Side-chain swaps in a minibinder against Ccel_2994

The target is the UPF0178 protein Ccel_2994 from Ruminiclostridium cellulolyticum.

Target sequence: MQILVDADACPVKDIITKNAKKYGIPVIMIIDTSHELNDGYSTVITVDKARDSVDIKLINMVQRGDIVVTQDYGVAAMGLGKGAKVLNQNGLIYSDANIDRLLFERHLGQKIRRAGGRTGTIRKRSKENDEAFEKALLLFIKPESEGPRDLKI

Starting binder sequence: SNERRQLVRESRAALREKVETGGNLSERSKRRIRSIRRRLRRLMREDEEGQVRRFIKIMLKHLQ

Backbone model:
Amino acid sequence: MQILVDADACPVKDIITKNAKKYGIPVIMIIDTSHELNDGYSTVITVDKARDSVDIKLINMVQRGDIVVTQDYGVAAMGLGKGAKVLNQNGLIYSDANIDRLLFERHLGQKIRRAGGRTGTIRKRSKENDEAFEKALLLFIKPESEGPRDLKI
Amino acid sequence: SNERRQLVRESRAALREKVETGGNLSERSKRRIRSIRRRLRRLMREDEEGQVRRFIKIMLKHLQ
């Protein structure tokens, strides 16, 4: 099991590495910028934009049972197809039950919800977002596995 | 729309089979993949939303 991250715009990198380090799970951060990313734990892969994309590189590396962190529904759908567990930075868990709807849904309400947000609702994120992400990540790292069915088959 | 969702679901199932078999696919599975790839190309030409288009592009590369 490893965690694969599109890291250029990921606001939860510290949460990922903290929990992954605690449980001894490899983290691969994939970036396409020249910025250094060095947290002392993660493996950093830099993609040359002229030759490749972060999305393609990330999906090529996915193995069954890996964890994928992405905001892109297309990447999420691909990750699920390869047998990965997939979530976004806000703790939304992608699954076979929701990904088709998310992929084809016209993002209804996002524009209206934002315009209708009253005063200041736009930017005060995000301990709640961070907590939701961490909770969802921990479900993937240590799923509740009780009873005699823990034996793998 | 149901047809499009079904195609995406079929594509993910085919990808899973290809990954699990290491590409050692039956002739029936190969025919199914060829059909899925043709349908994905048609969908990309007709429906152009960014995230769906991204999914199709990546899926077509993995179903080769």
């Amino acid at each position: 099991m490893q965690i694969l991250v599109d890291a250029d715009a990921c606001p939860v990198k510290d949460i990922i590495t903290k929990n992954a380090k605690k449980y001894g799970i490899p983290v691969i951060m994939i970036i396409d910028t020249s910025h250094e990313l060095n947290d002392g734990y993660s493996t950093v892969i830099t993609v040359d934009k002229a030759r490749d994309s972060v999305d393609i590189k990330l999906i090529n590396m996915v193995q069954r049972g890996d964890i994928v962190v992405t905001q892109d529904y297309g990447v999420a759908a691909m990750g699920l197809g390869k047998g990965a567990k997939v979530l976004n930075q806000n703790g939304l868990i992608y699954s076979d039950a929701n990904i088709d709807r998310l992929l084809f849904e016209r993002h209804l309400g996002q524009k209206i919800r934002r315009a209708g947000g009253r005063t200041g609702t736009i930017r005060k994120r995000s301990k709640e977002n961070d907590e939701a992400f961490e909770k969802a990540l921990l479900l993937f790292i240590k799923p509740e596995s009780e009873g005699p069915r823990d034996l793998k088959i | 729309s149901n047809e499009r969702r079904q195609l995406v679901r079929e594509s993910r199932a085919a990808l899973r089979e290809k990954v699990e078999t290491g590409g050692n696919l039956s002739e029936r599975s190969k025919r199914r993949i060829r059909s899925i790839r043709r349908r994905l190309r048609r969908l990309m030409r007709e429906d152009e939303e960014g995230q769906v288009r991204r999914f199709i592009k990546i899926m077509l590369k993995h179903l080769q």

Every structure and binding outcome described here is a computational prediction, not a measurement.

Variant 1. The swap R4F replaces an arginine in binder helix 1 that rests against target F104. The modelled interface improves slightly, and this variant becomes the parent, the running best on which further swaps are made. F4 lies against target L103, F104 and H107, so the ring probably covers this largely nonpolar helical surface better than a charged side chain does.

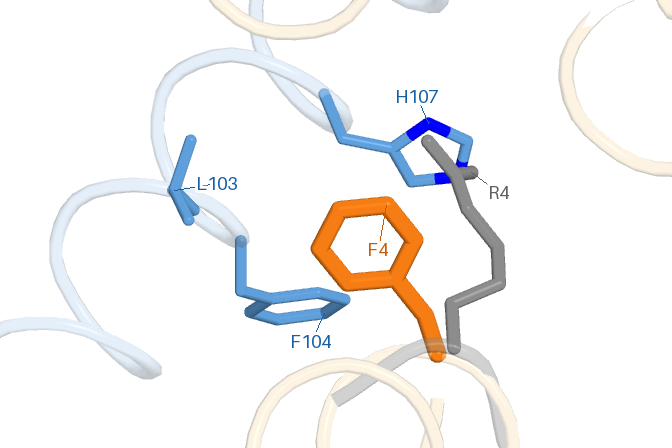
R4F beside target L103, F104 and H107, with the old binder overlaid on the new pose, the old side chain gray, the new one orange and target residues blue. In every panel, a dashed line is a polar contact in that particular model; a bond that most other predictions lack is treated as absent in the text.

Variant 2. In binder helix 3, Q51V replaces a glutamine that hydrogen bonds to the backbone of target Q71 and touches target Y73. The calculation strongly disfavors the swap, and the parent is kept. The binder can no longer be placed reliably. A likely cause is that valine, short and nonpolar, can neither reach the target backbone as glutamine does nor offer it a side-chain hydrogen bond.

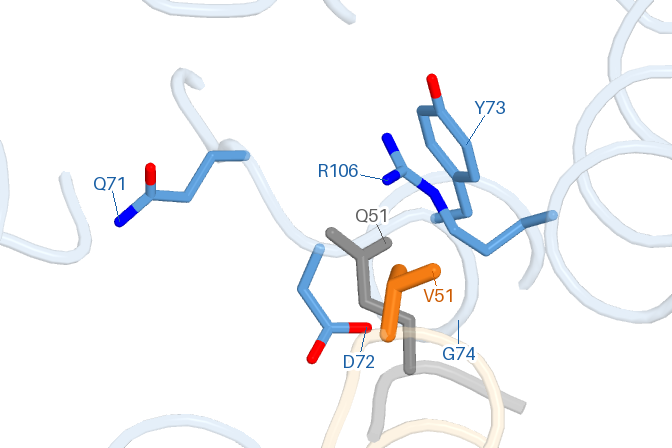
Q51V with target Q71, D72, Y73, G74 and R106.

Variant 3. R9N and E48T are made together. R9, in binder helix 1, forms a salt bridge with target D100, while E48, in a binder loop, hydrogen bonds to target H107. By the score the variant is about level with the parent, and neither swap is retained. N9 still touches target D100 without the charge pairing, and T48 makes no lasting contact. Both original interactions seem dispensable, though new contacts elsewhere, such as binder N2 with target F104, may compensate.

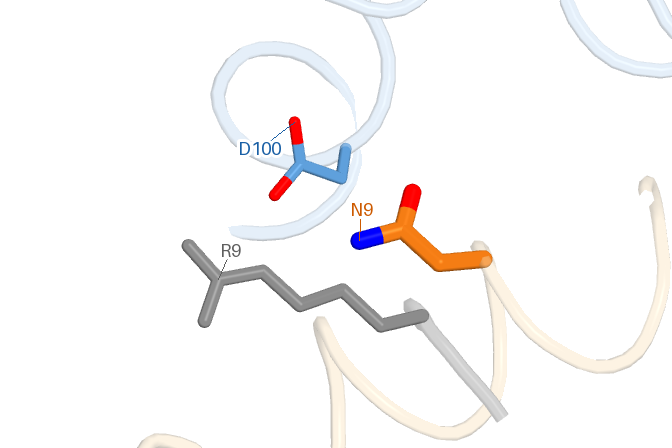
R9N with target D100.

Variant 4. R9K alters the same partner of target D100, and F55E replaces a ring in binder helix 3 that sits against target G74, A77 and L103. The pair is predicted to destabilize the complex greatly and is dropped. No dependable binding geometry emerges. The swaps are not separated, but F55E is the likelier cause: lysine preserves the charge at position 9, whereas glutamate brings a charge to a nonpolar patch.

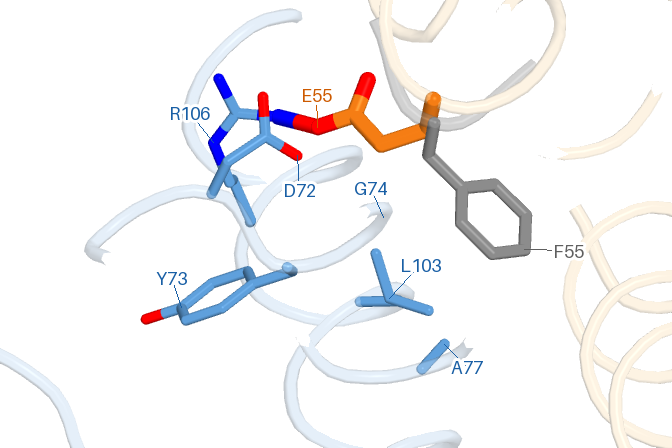
F55E among target residues including G74, A77 and L103.

Variant 5. F4Y and L15M both fall in binder helix 1, where F4 contacts target L103, F104 and H107, and L15 contacts target M78. This variant is far inferior by the score, so the parent stands. Its position on the target is too uncertain for contacts to be read. The added hydroxyl may be hard to accommodate, or methionine may fit less well than leucine, and the result cannot distinguish the two.

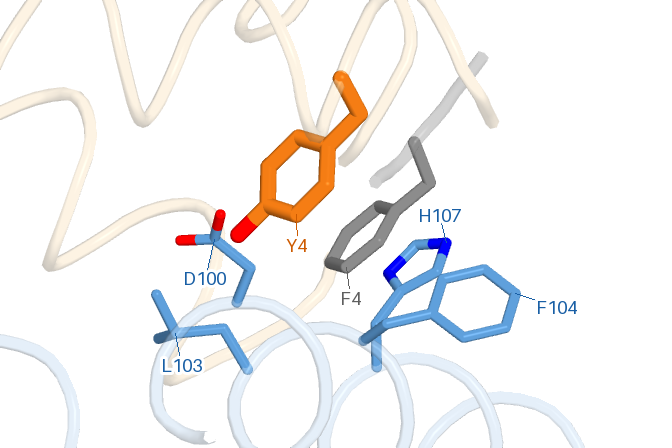
F4Y with target D100, L103, F104 and H107.

Variant 6. E46Q removes the charge from a residue in binder helix 2 that only grazes target R114. Predicted binding is essentially unchanged, and the swap is not carried forward. Q46 has no persistent partner on the target, which suggests that this peripheral position contributes little with either side chain.

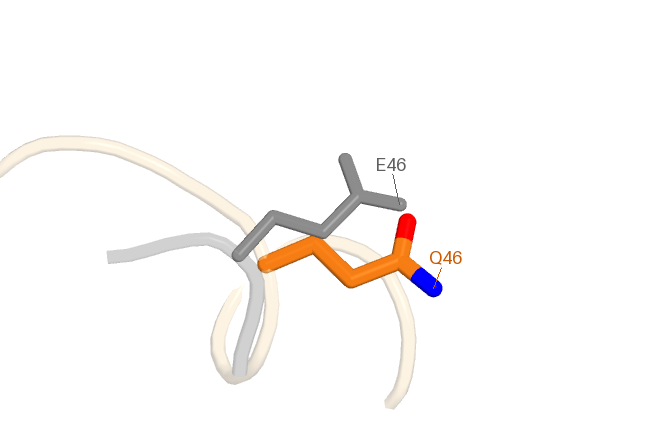
E46Q, with no target residue near enough to be drawn.

Variant 7. D47T is combined with K57R. In the binder loop, D47 forms a salt bridge with target R114 and hydrogen bonds through its backbone to target Q110, while K57 in helix 3 has no regular target contact. The variant is predicted to bind much more tightly and becomes the parent. T47 hydrogen bonds to target H107, and R57 forms a salt bridge with target D52, despite lying against the positively charged target R51. Binder L15 also gains contact with target G81 and K82, and binder E20 pairs with target R64. The longer reach of arginine and a reseated loop may both help, but neither swap can be credited alone.

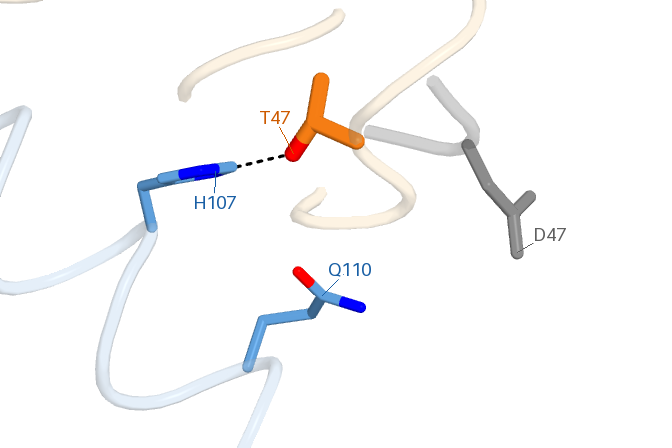
D47T with target H107 and Q110, the old binder overlaid on the new pose.

Variant 8. I58L changes a side chain in binder helix 3 that meets target D55, I56, I59 and M78. The modelled interface improves greatly, and the swap joins the parent. L58 touches target D55, I56 and M78 and finds no new partner, so the contacts do not explain the gain. Leucine favors a helix more than isoleucine does, and its different branching may fit this surface with less strain.

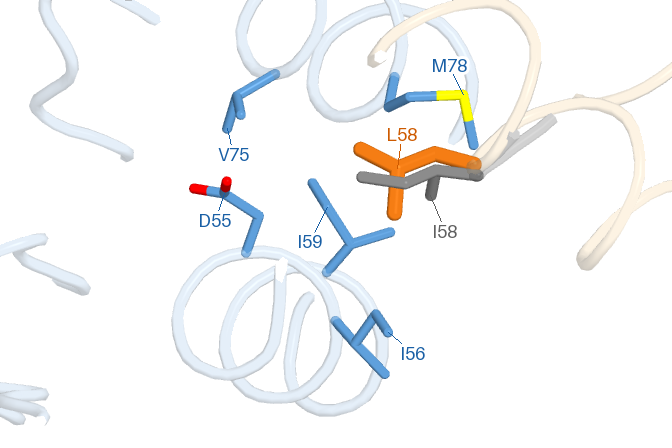
I58L with target D55, I56, I59, V75 and M78.

Variant 9. R5H replaces an arginine in binder helix 1 that lies along target D100, R101 and F104 and forms a salt bridge with D100. The swap is disfavored by the calculation and set aside. H5 still touches target D100 and F104 but loses the salt bridge and the contact with target R101, while binder R12 pairs with D100. A short, rigid ring may follow this surface less well than a flexible chain.

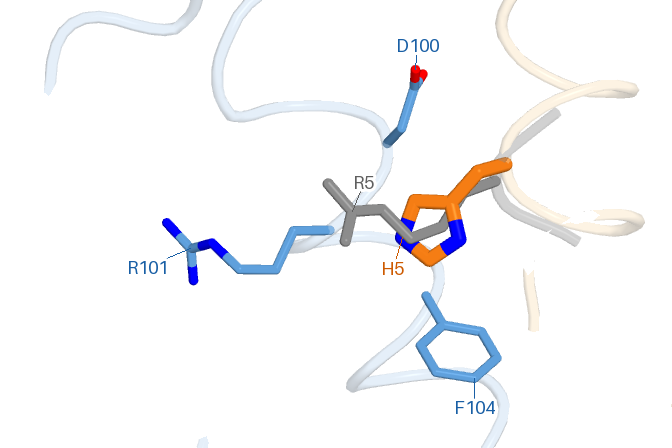
R5H with target D100, R101 and F104.

Variant 10. R5Q replaces the same arginine, and V52S replaces a valine in binder helix 3 that touches target H107. The calculation shows no clear preference, and the parent remains. Q5 contacts target D100 and F104, S52 adds a hydrogen bond to target H107, and binder R12 again pairs with target D100. The salt bridge from position 5 thus appears not to be essential. Flexible glutamine may fit better than histidine, or the serine may offset a loss.

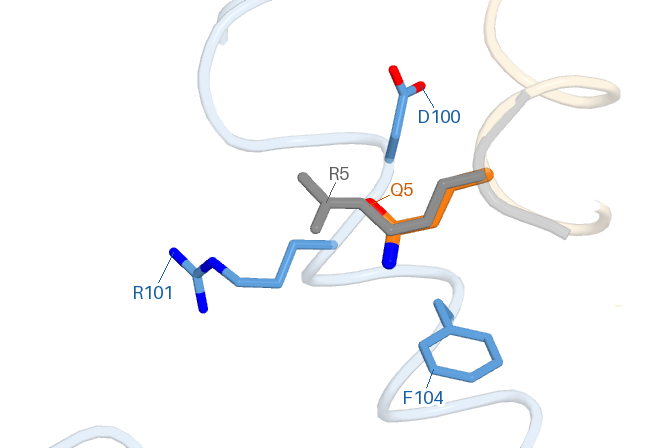
R5Q with target D100, R101 and F104.

Variant 11. R57W places a large aromatic group in binder helix 3, where arginine pairs with target D52 and lies against target R51. Weaker binding is predicted, so R57 stays. W57 rests on target I56 instead, and the salt bridge from binder R54 to target D52 also disappears. Charge pairing with this target loop is probably worth more than the added nonpolar contact and the relief of repulsion from target R51.

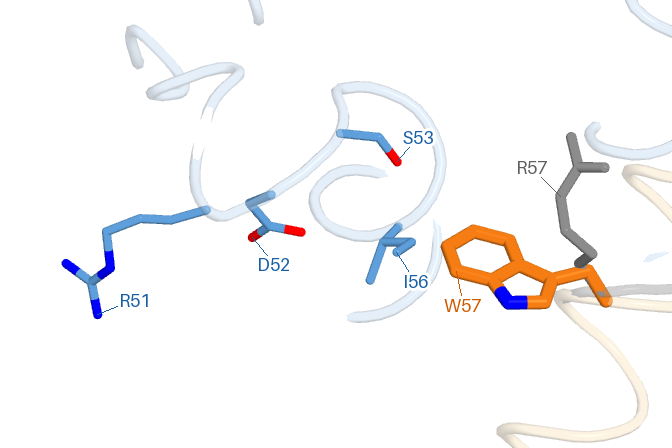
R57W with target R51, D52, S53 and I56.

Variant 12. R5D reverses the binder charge facing target D100. It comes with H62S, which replaces a histidine in binder helix 3 that touches target I59 and M78 and hydrogen bonds to target N60. The modelled interface deteriorates sharply, and both swaps are discarded. D5 only skims target D100 and F104, while S62 has faint contact with target I59 and M78 and lacks the hydrogen bond. Repulsion between the aspartates and lost packing at position 62 are both plausible causes, in unknown proportion.

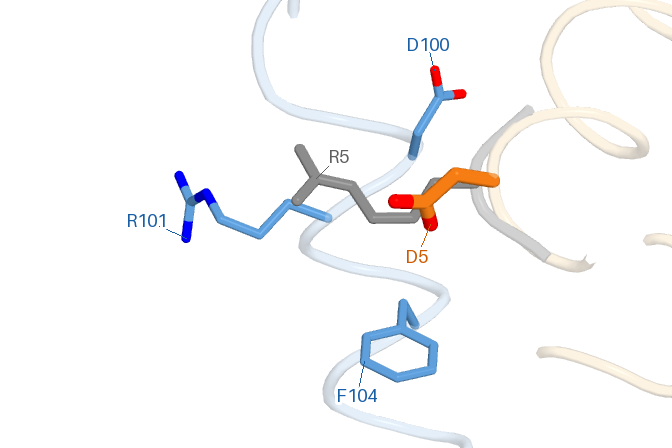
R5D with target D100, R101 and F104.

Variant 13. V52Y enlarges the residue in binder helix 3 that rests against target H107. The swap is predicted to destabilize the complex markedly, leaving the parent in place. Y52 still touches target H107, but binder F4 loses its contact with that histidine, and binder L15 and V19 lose theirs with target K82. The bulky ring may displace helix 1, which would fit the tolerance of a small serine here in variant 10.

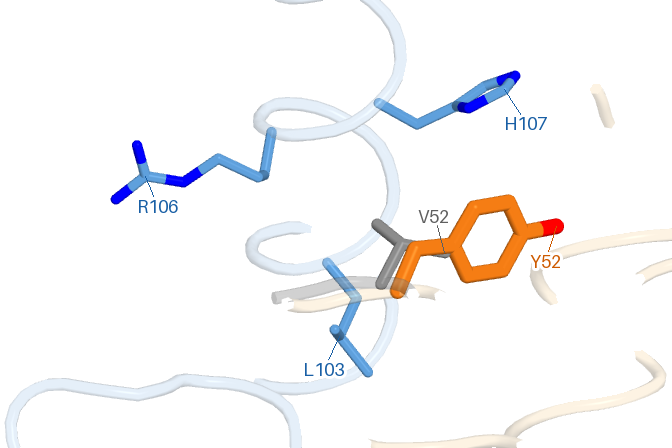
V52Y with target L103, R106 and H107.

Variant 14. F4L and R54N are introduced together. Binder F4 covers target L103, F104 and H107, and R54 in binder helix 3 forms salt bridges with target D52, D55 and D72. The variant is predicted to bind far more weakly and is not kept. L4 retains the partners of the ring, whereas N54 offers only hydrogen bonds to target D55 and D72. Loss of the positive charge within this acidic cluster is the more evident explanation, though a cost from F4L cannot be excluded.

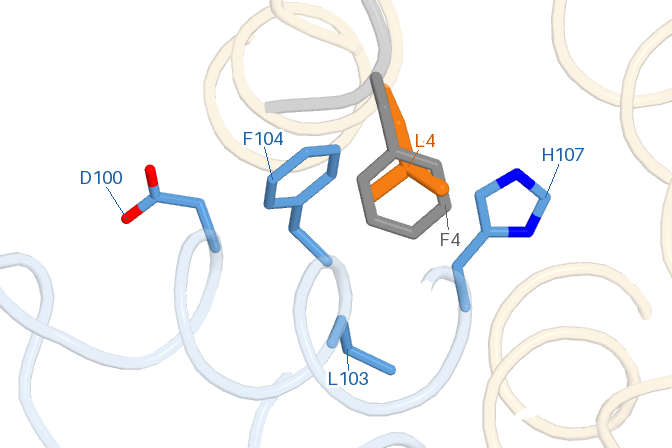
F4L with target D100, L103, F104 and H107.

Variant 15. R16M replaces an arginine in binder helix 1 that pairs with target D96, hydrogen bonds to the backbone of target L80, and shares a backbone-to-backbone hydrogen bond with target G81. The predicted stability of the complex hardly changes, and the parent is retained. M16 keeps the backbone bond and settles against target G81. This packing may make up for the lost polar contacts of the arginine side chain.

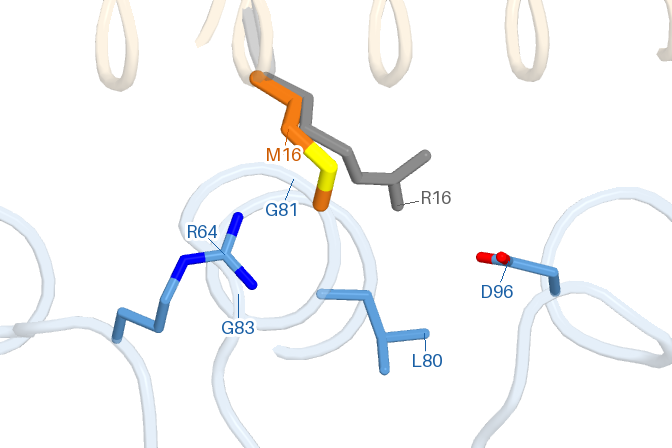
R16M among target residues including L80, G81 and D96.

Variant 16. R16H puts a ring in place of the same binder arginine, the partner of target L80, G81 and D96. The variant is inferior by the score, so R16 stays. H16 holds only the backbone bond to target G81. Histidine seems to supply neither the polar reach of arginine nor the packing of methionine.

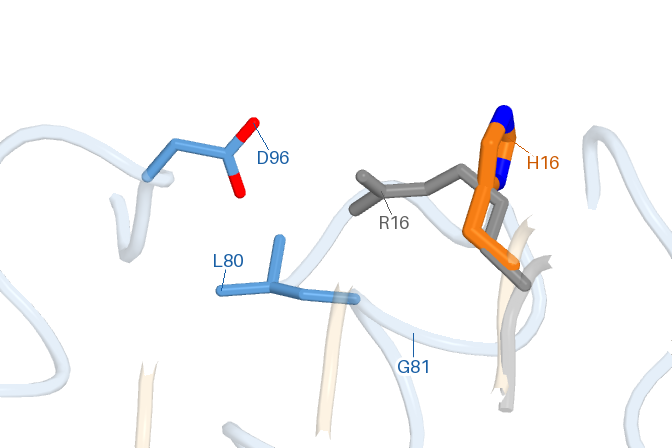
R16H with target L80, G81 and D96.

The best design overall is variant 8, which carries R4F, D47T, K57R and I58L. It is far superior to the starting binder by the score, and its interface is predicted with confidence.

Final binder sequence: SNEFRQLVRESRAALREKVETGGNLSERSKRRIRSIRRRLRRLMRETEEGQVRRFIRLMLKHLQ

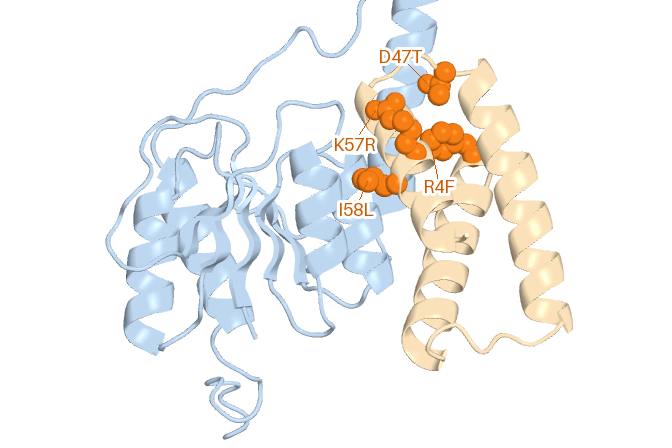
The whole final complex, with the target pale blue, the binder pale orange and the side chains that differ from the start as orange spheres.

The predictions favor a binder that presents nonpolar side chains from helices 1 and 3, bordered by charged and polar groups. Binder F4 suits the surface formed by target L103, F104 and H107, and binder F55 covers target G74, A77, M78 and L103. Binder L15, L58, M59 and H62 gather around target M78, and leucine in place of isoleucine at position 58 is the clearest gain from a single swap.

Around this core, the calculations favor arginines at binder positions 54 and 57, facing the acidic patch of target D52, D55 and D72, and a glutamine at 51 that can hydrogen bond to the target backbone. Binder T47 bonds to target H107, although its benefit is seen only together with R57. Binder positions 5 and 16 appear to suit long, flexible side chains, and 52 a small one, while 9, 46 and 48 seem more permissive.

The predictions argue against valine at binder position 51, tyrosine at 52, tryptophan at 57 and histidine at 5 or 16. With less certainty, because the evidence comes from paired swaps, they also disfavor an acidic residue at 5 or 55, loss of the charge at 54, a small residue at 62, and tyrosine at 4 combined with methionine at 15.